The target was PhnG, a protein of the bacterial phosphonate C-P lyase system.

Target sequence: MKPDKHKDPTIARRQYWMGVLARAGAPALEDALNGLDSRPAYTLLRAPETGMAMIRARADGAGRRFNLGEMTITRCSLRLEGDAPVVGHGYVAGRNRRHAELAALFDALFQADPDAELHDRIIPPLQARREEALKRQAVKTAATRVNFFTMARGQDKED

Starting binder sequence: MTKEEIVKEAGLSDEESLYEMLSFLLGYDVDPELDMIEYEKKGKKHIFRDLENDIEIKVKFEQ

Predicted structure:
Amino acid sequence: MKPDKHKDPTIARRQYWMGVLARAGAPALEDALNGLDSRPAYTLLRAPETGMAMIRARADGAGRRFNLGEMTITRCSLRLEGDAPVVGHGYVAGRNRRHAELAALFDALFQADPDAELHDRIIPPLQARREEALKRQAVKTAATRVNFFTMARGQDKED
Amino acid sequence: MTKEEIVKEAGLSDEESLYEMLSFLLGYDVDPELDMIEYEKKGKKHIFRDLENDIEIKVKFEQ
């Protein structure tokens, strides 16, 4: 964690849980959905759709941009029905339409839960599973795992 | 183009959603206080440029 002194904590929390949802598998999110006391009702604003993202950067701020990475992504947007018409968004790597829909659903449900009860029940276990899986993969691949999320930020962050 | 206009053109609900999408795509937390994001839509392509870091993100969704 490297806080930007004035970053809104609500935004930081949402960025975090969206990342956890994106990296969880659809089966884990299905299990979480099945564990809810009642079935949430919602309307799709943007049905799951798959696309491609390409990220490019310039060296030294000059010259031509070059590709840093490409990924297939799927996104979904939805609105909860009821008194709190909260909109949720999901973004996942790959083509799993259900994964994107569930990610969007939990994004909306967490926003609609001001006590964070649902978030605290679901997100920490998902993150723990992900961390264990990454630990196993790192042993297997001699720790050659490269993660955009940690490489540049650890060196250049300003306060 | 204002951030509000970018949000609408990208099919999002608010600026927070914009920064969350960008953070997902870039792999790091995008600072909501940045003013140096440009946007361009060419047909189905969404092009975001982070002018401070000189990064360009092109996103195209299939129908």
């Amino acid at each position: 964690m490297k806080p930007d002194k004035h970053k809104d904590p609500t935004i930081a929390r949402r960025q975090y849980w969206m990342g956890v949802l994106a990296r969880a598998g659809a089966p884990a999110l299905e299990d979480a959905l099945n564990g809810l006391d009642s079935r949430p009702a919602y309307t799709l604003l943007r049905a799951p759709e798959t696309g491609m993202a390409m990220i490019r950067a310039r060296a030294d701020g000059a010259g031509r941009r070059f590709n840093l990475g490409e990924m297939t992504i799927t996104r979904c947007s939805l609105r909860l029905e009821g008194d709190a018409p909260v909109v949720g968004h999901g973004y996942v790597a790959g083509r799993n339409r259900r994964h994107a829909e569930l990610a969007a659903l939990f994004d909306a449900l967490f926003q609609a839960d001001p006590d964070a009860e649902l978030h605290d029940r679901i997100i920490p276990p998902l993150q723990a599973r992900r961390e264990e899986a990454l630990k196993r993969q790192a042993v297997k691949t001699a720790a050659t795992r490269v993660n955009f999320f940690t490489m540049a930020r650890g060196q250049d962050k300003e306060d | 183009m204002t951030k509000e206009e970018i949000v609408k053109e990208a099919g999002l609900s608010d600026e927070e959603s914009l920064y969350e999408m960008l953070s997902f795509l870039l792999g790091y937390d995008v600072d909501p206080e940045l003013d140096m994001i440009e946007y361009e839509k060419k047909g189905k392509k969404h092009i975001f440029r982070d002018l401070e870091n000189d990064i360009e993100i092109k996103v195209k969704f299939e129908q």

All structures and binding effects here were predicted by computation, so experiments might show otherwise.

## Design 1: F61I

The binder with F61I was predicted to underperform its parent, the starting sequence. Phe61, on the binder's third strand, had rested against target Glu49, Gly51, Ile73 and Arg75. The isoleucine variant could not be placed reliably on the target, suggesting that a smaller, branched side chain could not replace the broad ring.

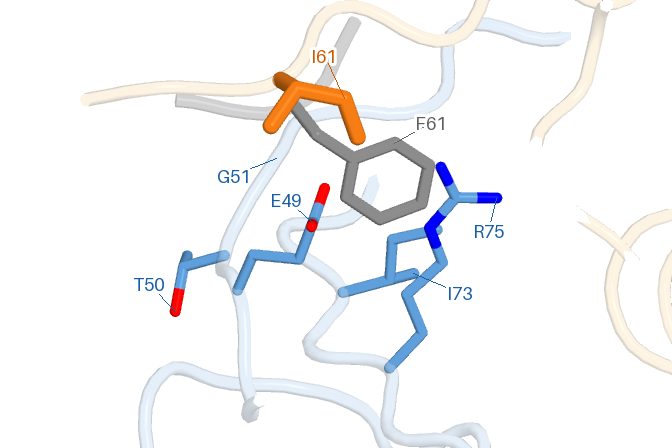
F61I beside target Glu49, Gly51, Ile73 and Arg75, with the old side chain gray, the new one orange and target residues blue. Throughout, dashed lines are the polar contacts of just the one model drawn; some don't hold up in repeat predictions, and the text doesn't count them.

## Design 2: K60Y

The K60Y variant's modelled binding paralleled the parent's. Tyrosine preserved this strand position's backbone hydrogen bond to target Met52 and added packing against the same residue. The extra contact brought no evident benefit, and Lys60 stayed.

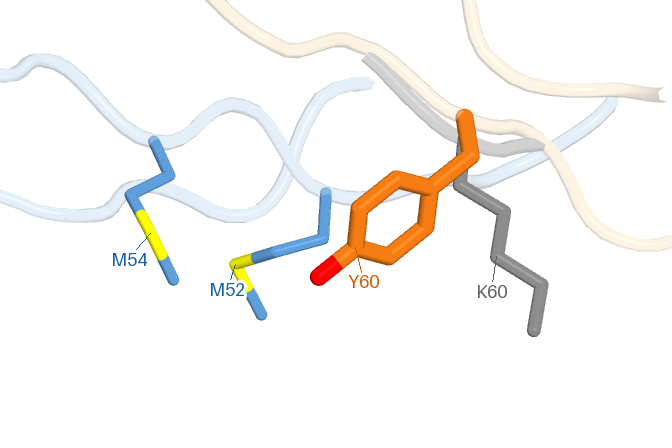
K60Y with target Met52 and Met54.

## Design 3: I55Q

The predicted affinity conferred by I55Q trailed that of the parent. The binder's Ile55, on the third strand, had only grazed the target's Ile55, Arg56 and Ala57, yet glutamine left the binding mode uncertain. Such light contacts did not explain the loss, though isoleucine may have helped the strand hold its shape.

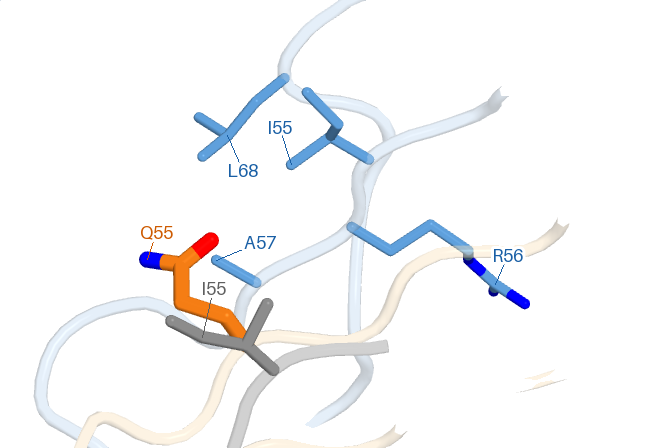
The binder's I55Q near target Ile55, Arg56, Ala57 and Leu68.

## Design 4: F61L

Grafting F61L onto the parent loosened its predicted grip on the target. No dependable arrangement replaced the one in which Phe61 lay against target Ile73 and Arg75. Leucine branches differently from isoleucine, so its failure too suggested that hydrophobicity alone was insufficient here.

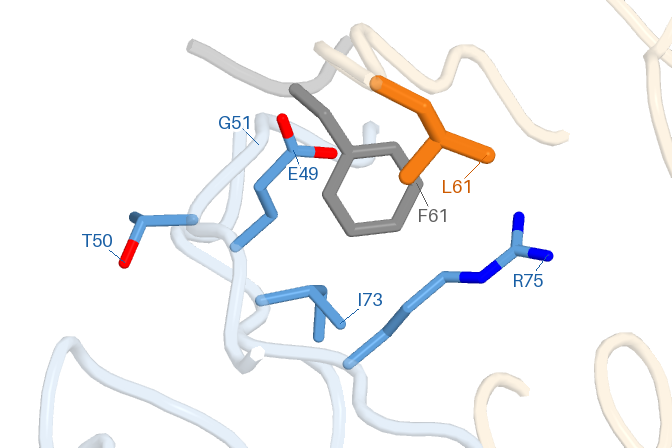
F61L among target Glu49, Thr50, Gly51, Ile73 and Arg75.

## Design 5: S17D

S17D was predicted to improve binding and was carried forward. Ser17, in the binder's second helix, had touched target His89. Aspartate kept that contact and also packed against and hydrogen-bonded to target Tyr91, plausibly because a carboxylate is a good hydrogen-bond acceptor.

Nearby, binder Ser13 switched its hydrogen bond from target His89 to Ser77, and binder Asp14 formed one with His89. Binder Leu25 also gained contact with target Ala53.

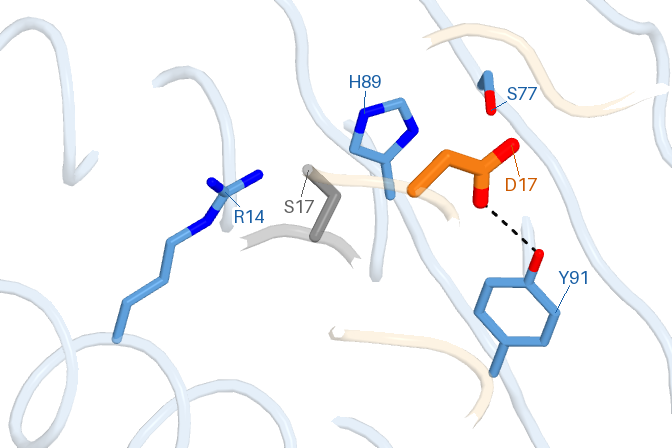
S17D with target Arg14, Ser77, His89 and Tyr91.

## Design 6: G11Y

The G11Y variant's affinity was estimated to be lower than that of the new parent. Gly11, in a binder loop, had made a backbone hydrogen bond to target Arg46, whereas tyrosine found no lasting partner. The hydrogen bonds from binder Ser13 and Asp14 also disappeared, and new contacts, including binder Ile6 against target Leu45, did not compensate. The loop may have needed glycine's backbone freedom.

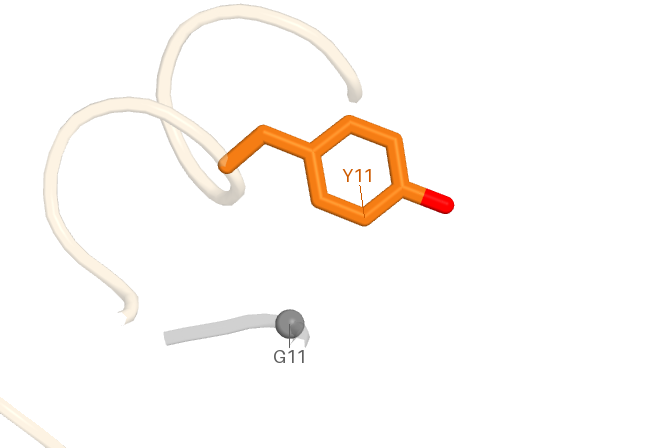
G11Y, with the parent binder superimposed on the new pose and no target residue near enough to draw.

## Design 7: N53E

The binder with N53E matched the parent in predicted binding, and the mutation was set aside. Neither side chain at this loop position engaged the target consistently, so the added charge apparently had little to act on.

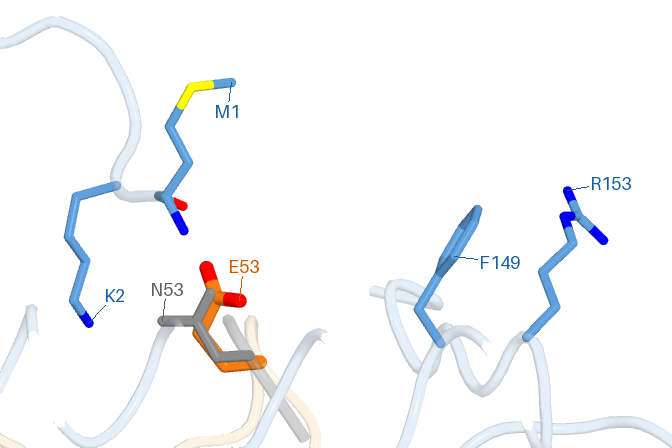
N53E with target Met1, Lys2, Phe149 and Arg153.

## Design 8: F61H

The F61H variant's computed binding fell short of the parent's. Phe61 had covered target Glu49, Thr50, Gly51, Ile73 and Arg75, but histidine gave no well-defined complex. Histidine is aromatic, yet smaller and more polar. Together with the isoleucine and leucine results, this pointed to a site suited to a large, flat, nonpolar ring.

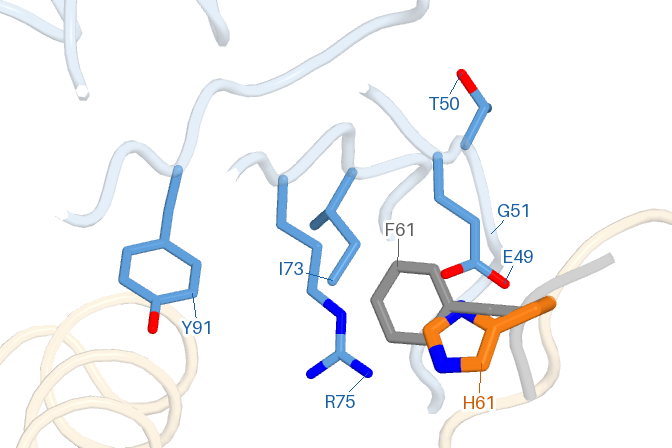
F61H among target Glu49, Thr50, Gly51, Ile73, Arg75 and Tyr91.

## Design 9: S13I

The predicted affinity conferred by S13I far exceeded that of the parent, and the mutation joined S17D. This loop position traded a hydrogen bond to target Ser77 for packing against target Leu45, Arg46 and His89. Covering the leucine and the nonpolar portions of its neighbours was probably worth more than a surface hydrogen bond, for which water competes.

Binder Val59 also gained contact with target Ala53. The improvement came even though binder Gly11 lost its bond to target Arg46 and binder Asp17 its packing against target Tyr91.

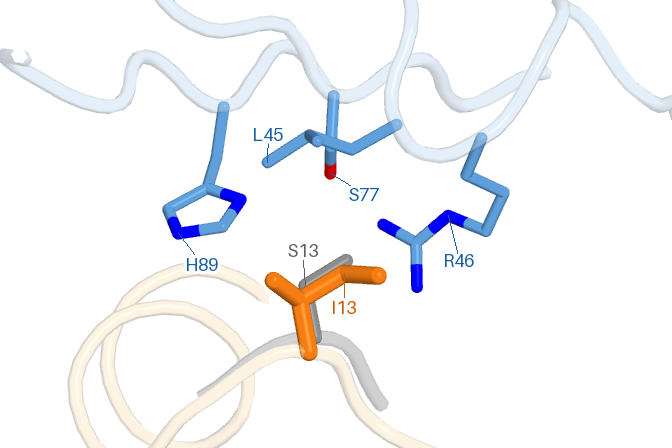
S13I with target Leu45, Arg46, Ser77 and His89.

## Design 10: E33D

Grafting E33D onto the parent improved its modelled grip, and this variant became the parent. Direct contacts offered little explanation, since Glu33, in a binder loop, had merely brushed target Lys2, and Asp33 merely brushed target Lys5.

The shorter side chain may have let the loop settle differently. Binder Asp31 gained packing against target Lys7, binder Glu52 a salt bridge to target Lys5, and binder Ile13 contact with target Ser77, while binder Pro32 left target Ile11.

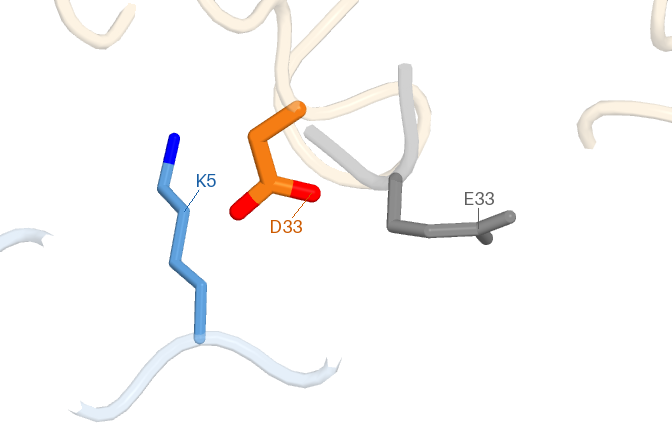
E33D near target Lys5, with the parent binder superimposed on the new pose.

## Design 11: D31N

D31N made no appreciable difference to predicted binding and was not kept. Asparagine in this loop still leaned on target Lys7 but lacked aspartate's backbone hydrogen bond to target Lys5. Binder Glu52 also lost its salt bridge to Lys5, implying that neither link contributed much.

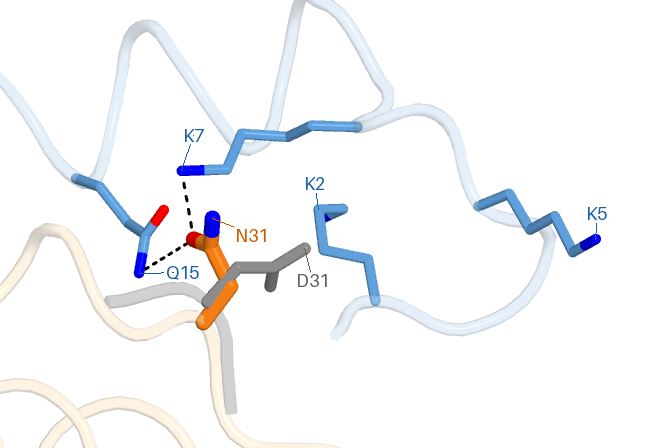
D31N with target Lys2, Lys5, Lys7 and Gln15.

## Design 12: D17E

The D17E variant's affinity was estimated to be close to the parent's, so Asp17 remained. By now aspartate had a salt bridge to target Arg46 alongside its contacts with His89 and Tyr91. The longer glutamate retained these, reached target Arg75 and added packing against Tyr91, although binder Ile13 and Leu25 each lost some packing. Either acid appeared to suit this basic, aromatic patch.

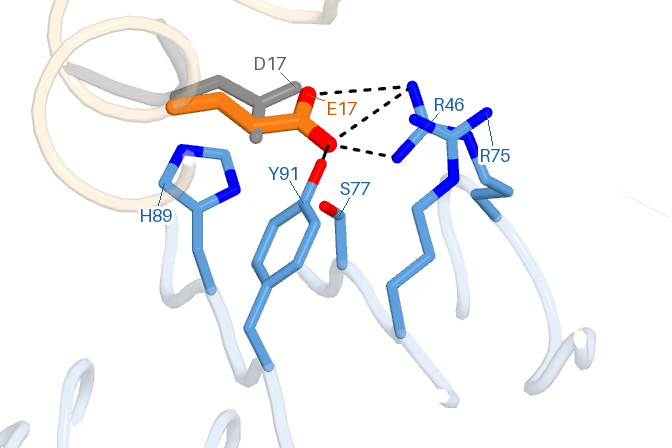
D17E among target Arg46, Arg75, Ser77, His89 and Tyr91.

## Design 13: E16Q

The binder with E16Q was predicted to match the parent, which was retained. Glu16, in the second helix, had formed a salt bridge with target Arg14, while glutamine instead lay against target Arg14 and His89. The charge seemed dispensable when a side chain of similar size took its place.

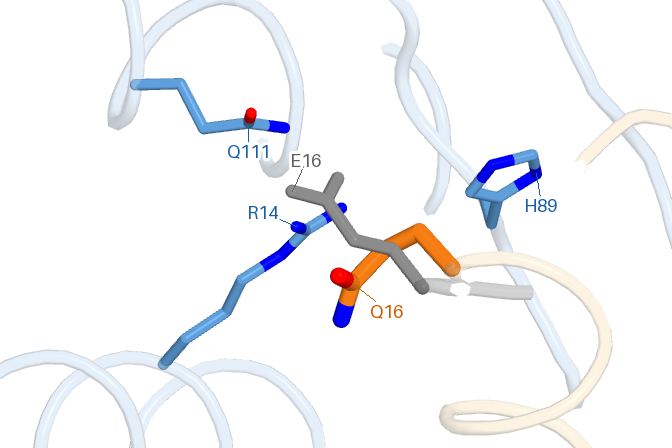
E16Q with target Arg14, His89 and Gln111.

## Design 14: Y19D

The Y19D variant's modelled binding was weaker than the parent's. Tyr19, in the second helix, had packed against target Ile11, whereas aspartate made no persistent contact. Among other changes, binder Val30 lost its backbone hydrogen bond to target Gln15. A short, charged side chain was presumably a poor cover for this nonpolar spot on the target helix.

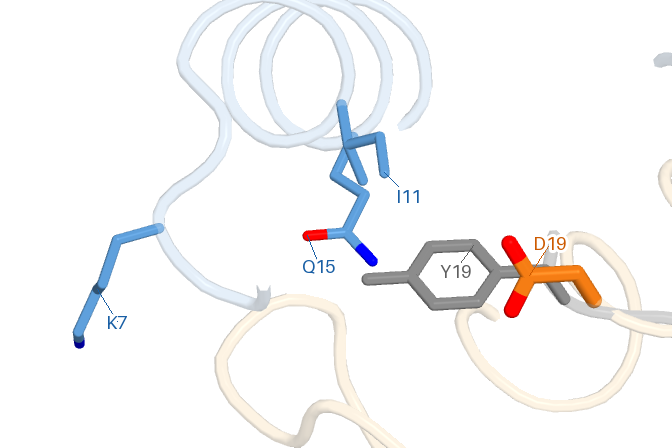
Y19D near target Lys7, Ile11 and Gln15.

## Design 15: M21F

The computed affinity conferred by M21F roughly equalled that of the parent, and Met21 stayed. Methionine in the second helix had touched target Tyr91, and phenylalanine reached target Ile73 as well. However, binder Phe24 lost contact with target Ala93, and binder Leu25 with target Ala53, so the ring may simply have redistributed the packing.

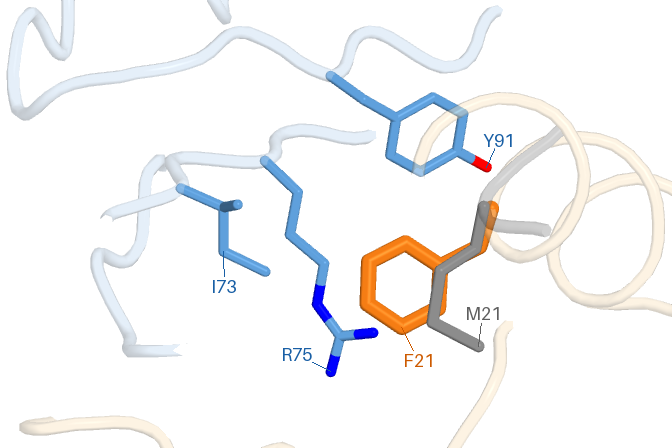
M21F with target Ile73, Arg75 and Tyr91.

## Design 16: I13E

Grafting I13E onto the parent loosened its predicted hold on the target. Glutamate kept the loop's contacts with target Ser77 and His89 but gave up those with Leu45 and Arg46, and it formed no salt bridge to the arginine. With both serine and glutamate ranked below isoleucine, nonpolar packing was the likely requirement.

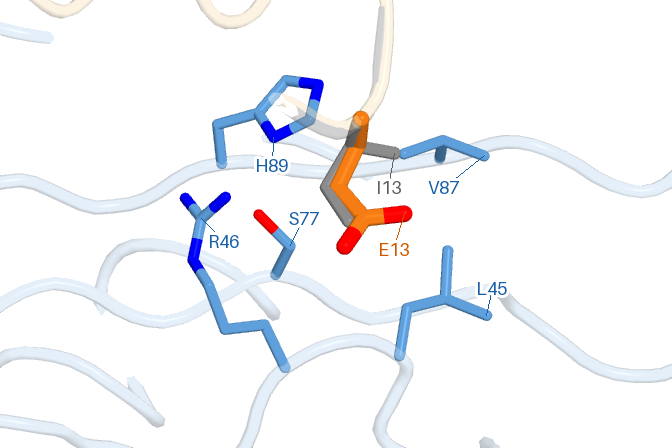
I13E among target Leu45, Arg46, Ser77, Val87 and His89.

## Design 17: E52R

E52R was predicted to make little difference to binding and was not adopted. Arginine in this loop broke the salt bridge to target Lys5 and found no steady replacement. Tolerance of a charge reversal supported the inference from D31N that this ion pair was peripheral.

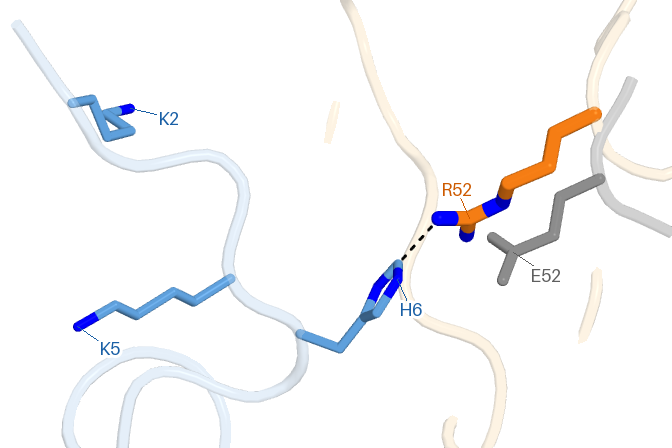
E52R near target Lys2, Lys5 and His6.

## Design 18: E56Y

The E56Y variant's affinity was estimated to be near the parent's, and Glu56 stayed. On the third strand, glutamate had formed a salt bridge with target Arg56 and touched target Arg65. Tyrosine instead packed against target Met54 and Arg56. The backbone hydrogen bond to Arg56 survived and may have mattered more than either side chain.

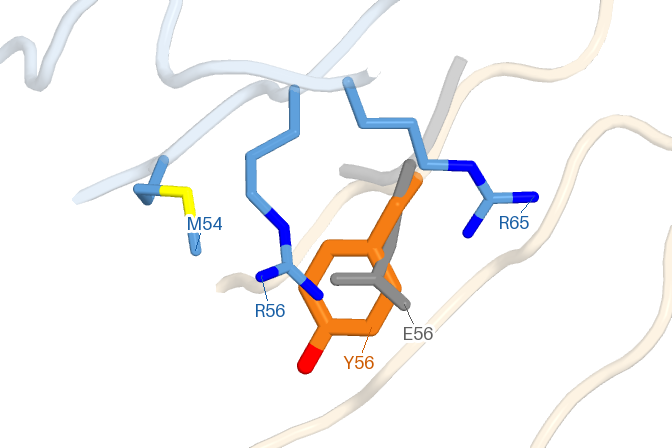
E56Y with target Met54, Arg56 and Arg65.

## What the predictions favored

The best design was S13I+S17D+E33D, predicted to bind far better than the start through a confidently modelled interface.

Final binder sequence: MTKEEIVKEAGLIDEEDLYEMLSFLLGYDVDPDLDMIEYEKKGKKHIFRDLENDIEIKVKFEQ

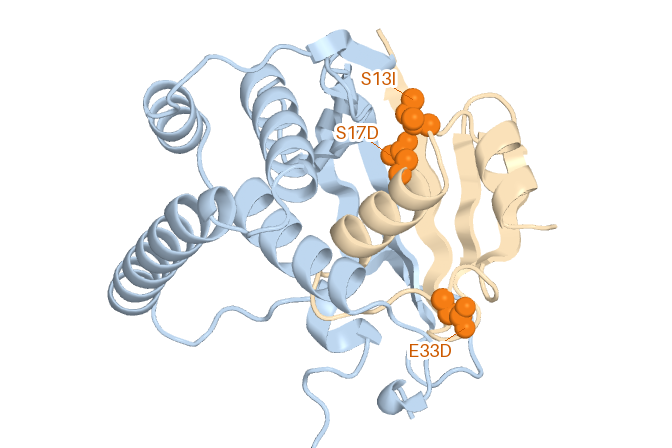
The final complex, with the target pale blue, the binder pale orange and the side chains of S13I+S17D+E33D as orange spheres.

The predictions favored a binder that paired its third strand with the target backbone, through binder positions 56, 58 and 60, and supported that pairing with nonpolar side chains. The clearest preferences were for phenylalanine at 61, against target Ile73 and Arg75, and isoleucine at 13, against target Leu45 and Arg46. In the second helix, they favored an acid at 17, beside target His89 and Tyr91, and tyrosine over aspartate at 19, against target Ile11. Binder Phe24 packed broadly but was never varied. Aspartate was preferred to glutamate at 33, perhaps indirectly.

The binder changes to avoid were smaller or more polar replacements for Phe61, polar residues at 13 or 55, a short acid at 19 and a bulky ring in place of Gly11. Larger aromatic side chains at 21, 56 or 60 offered no predicted advantage, and the salt bridges from 16, 52 and 56 could each be given up with little predicted cost.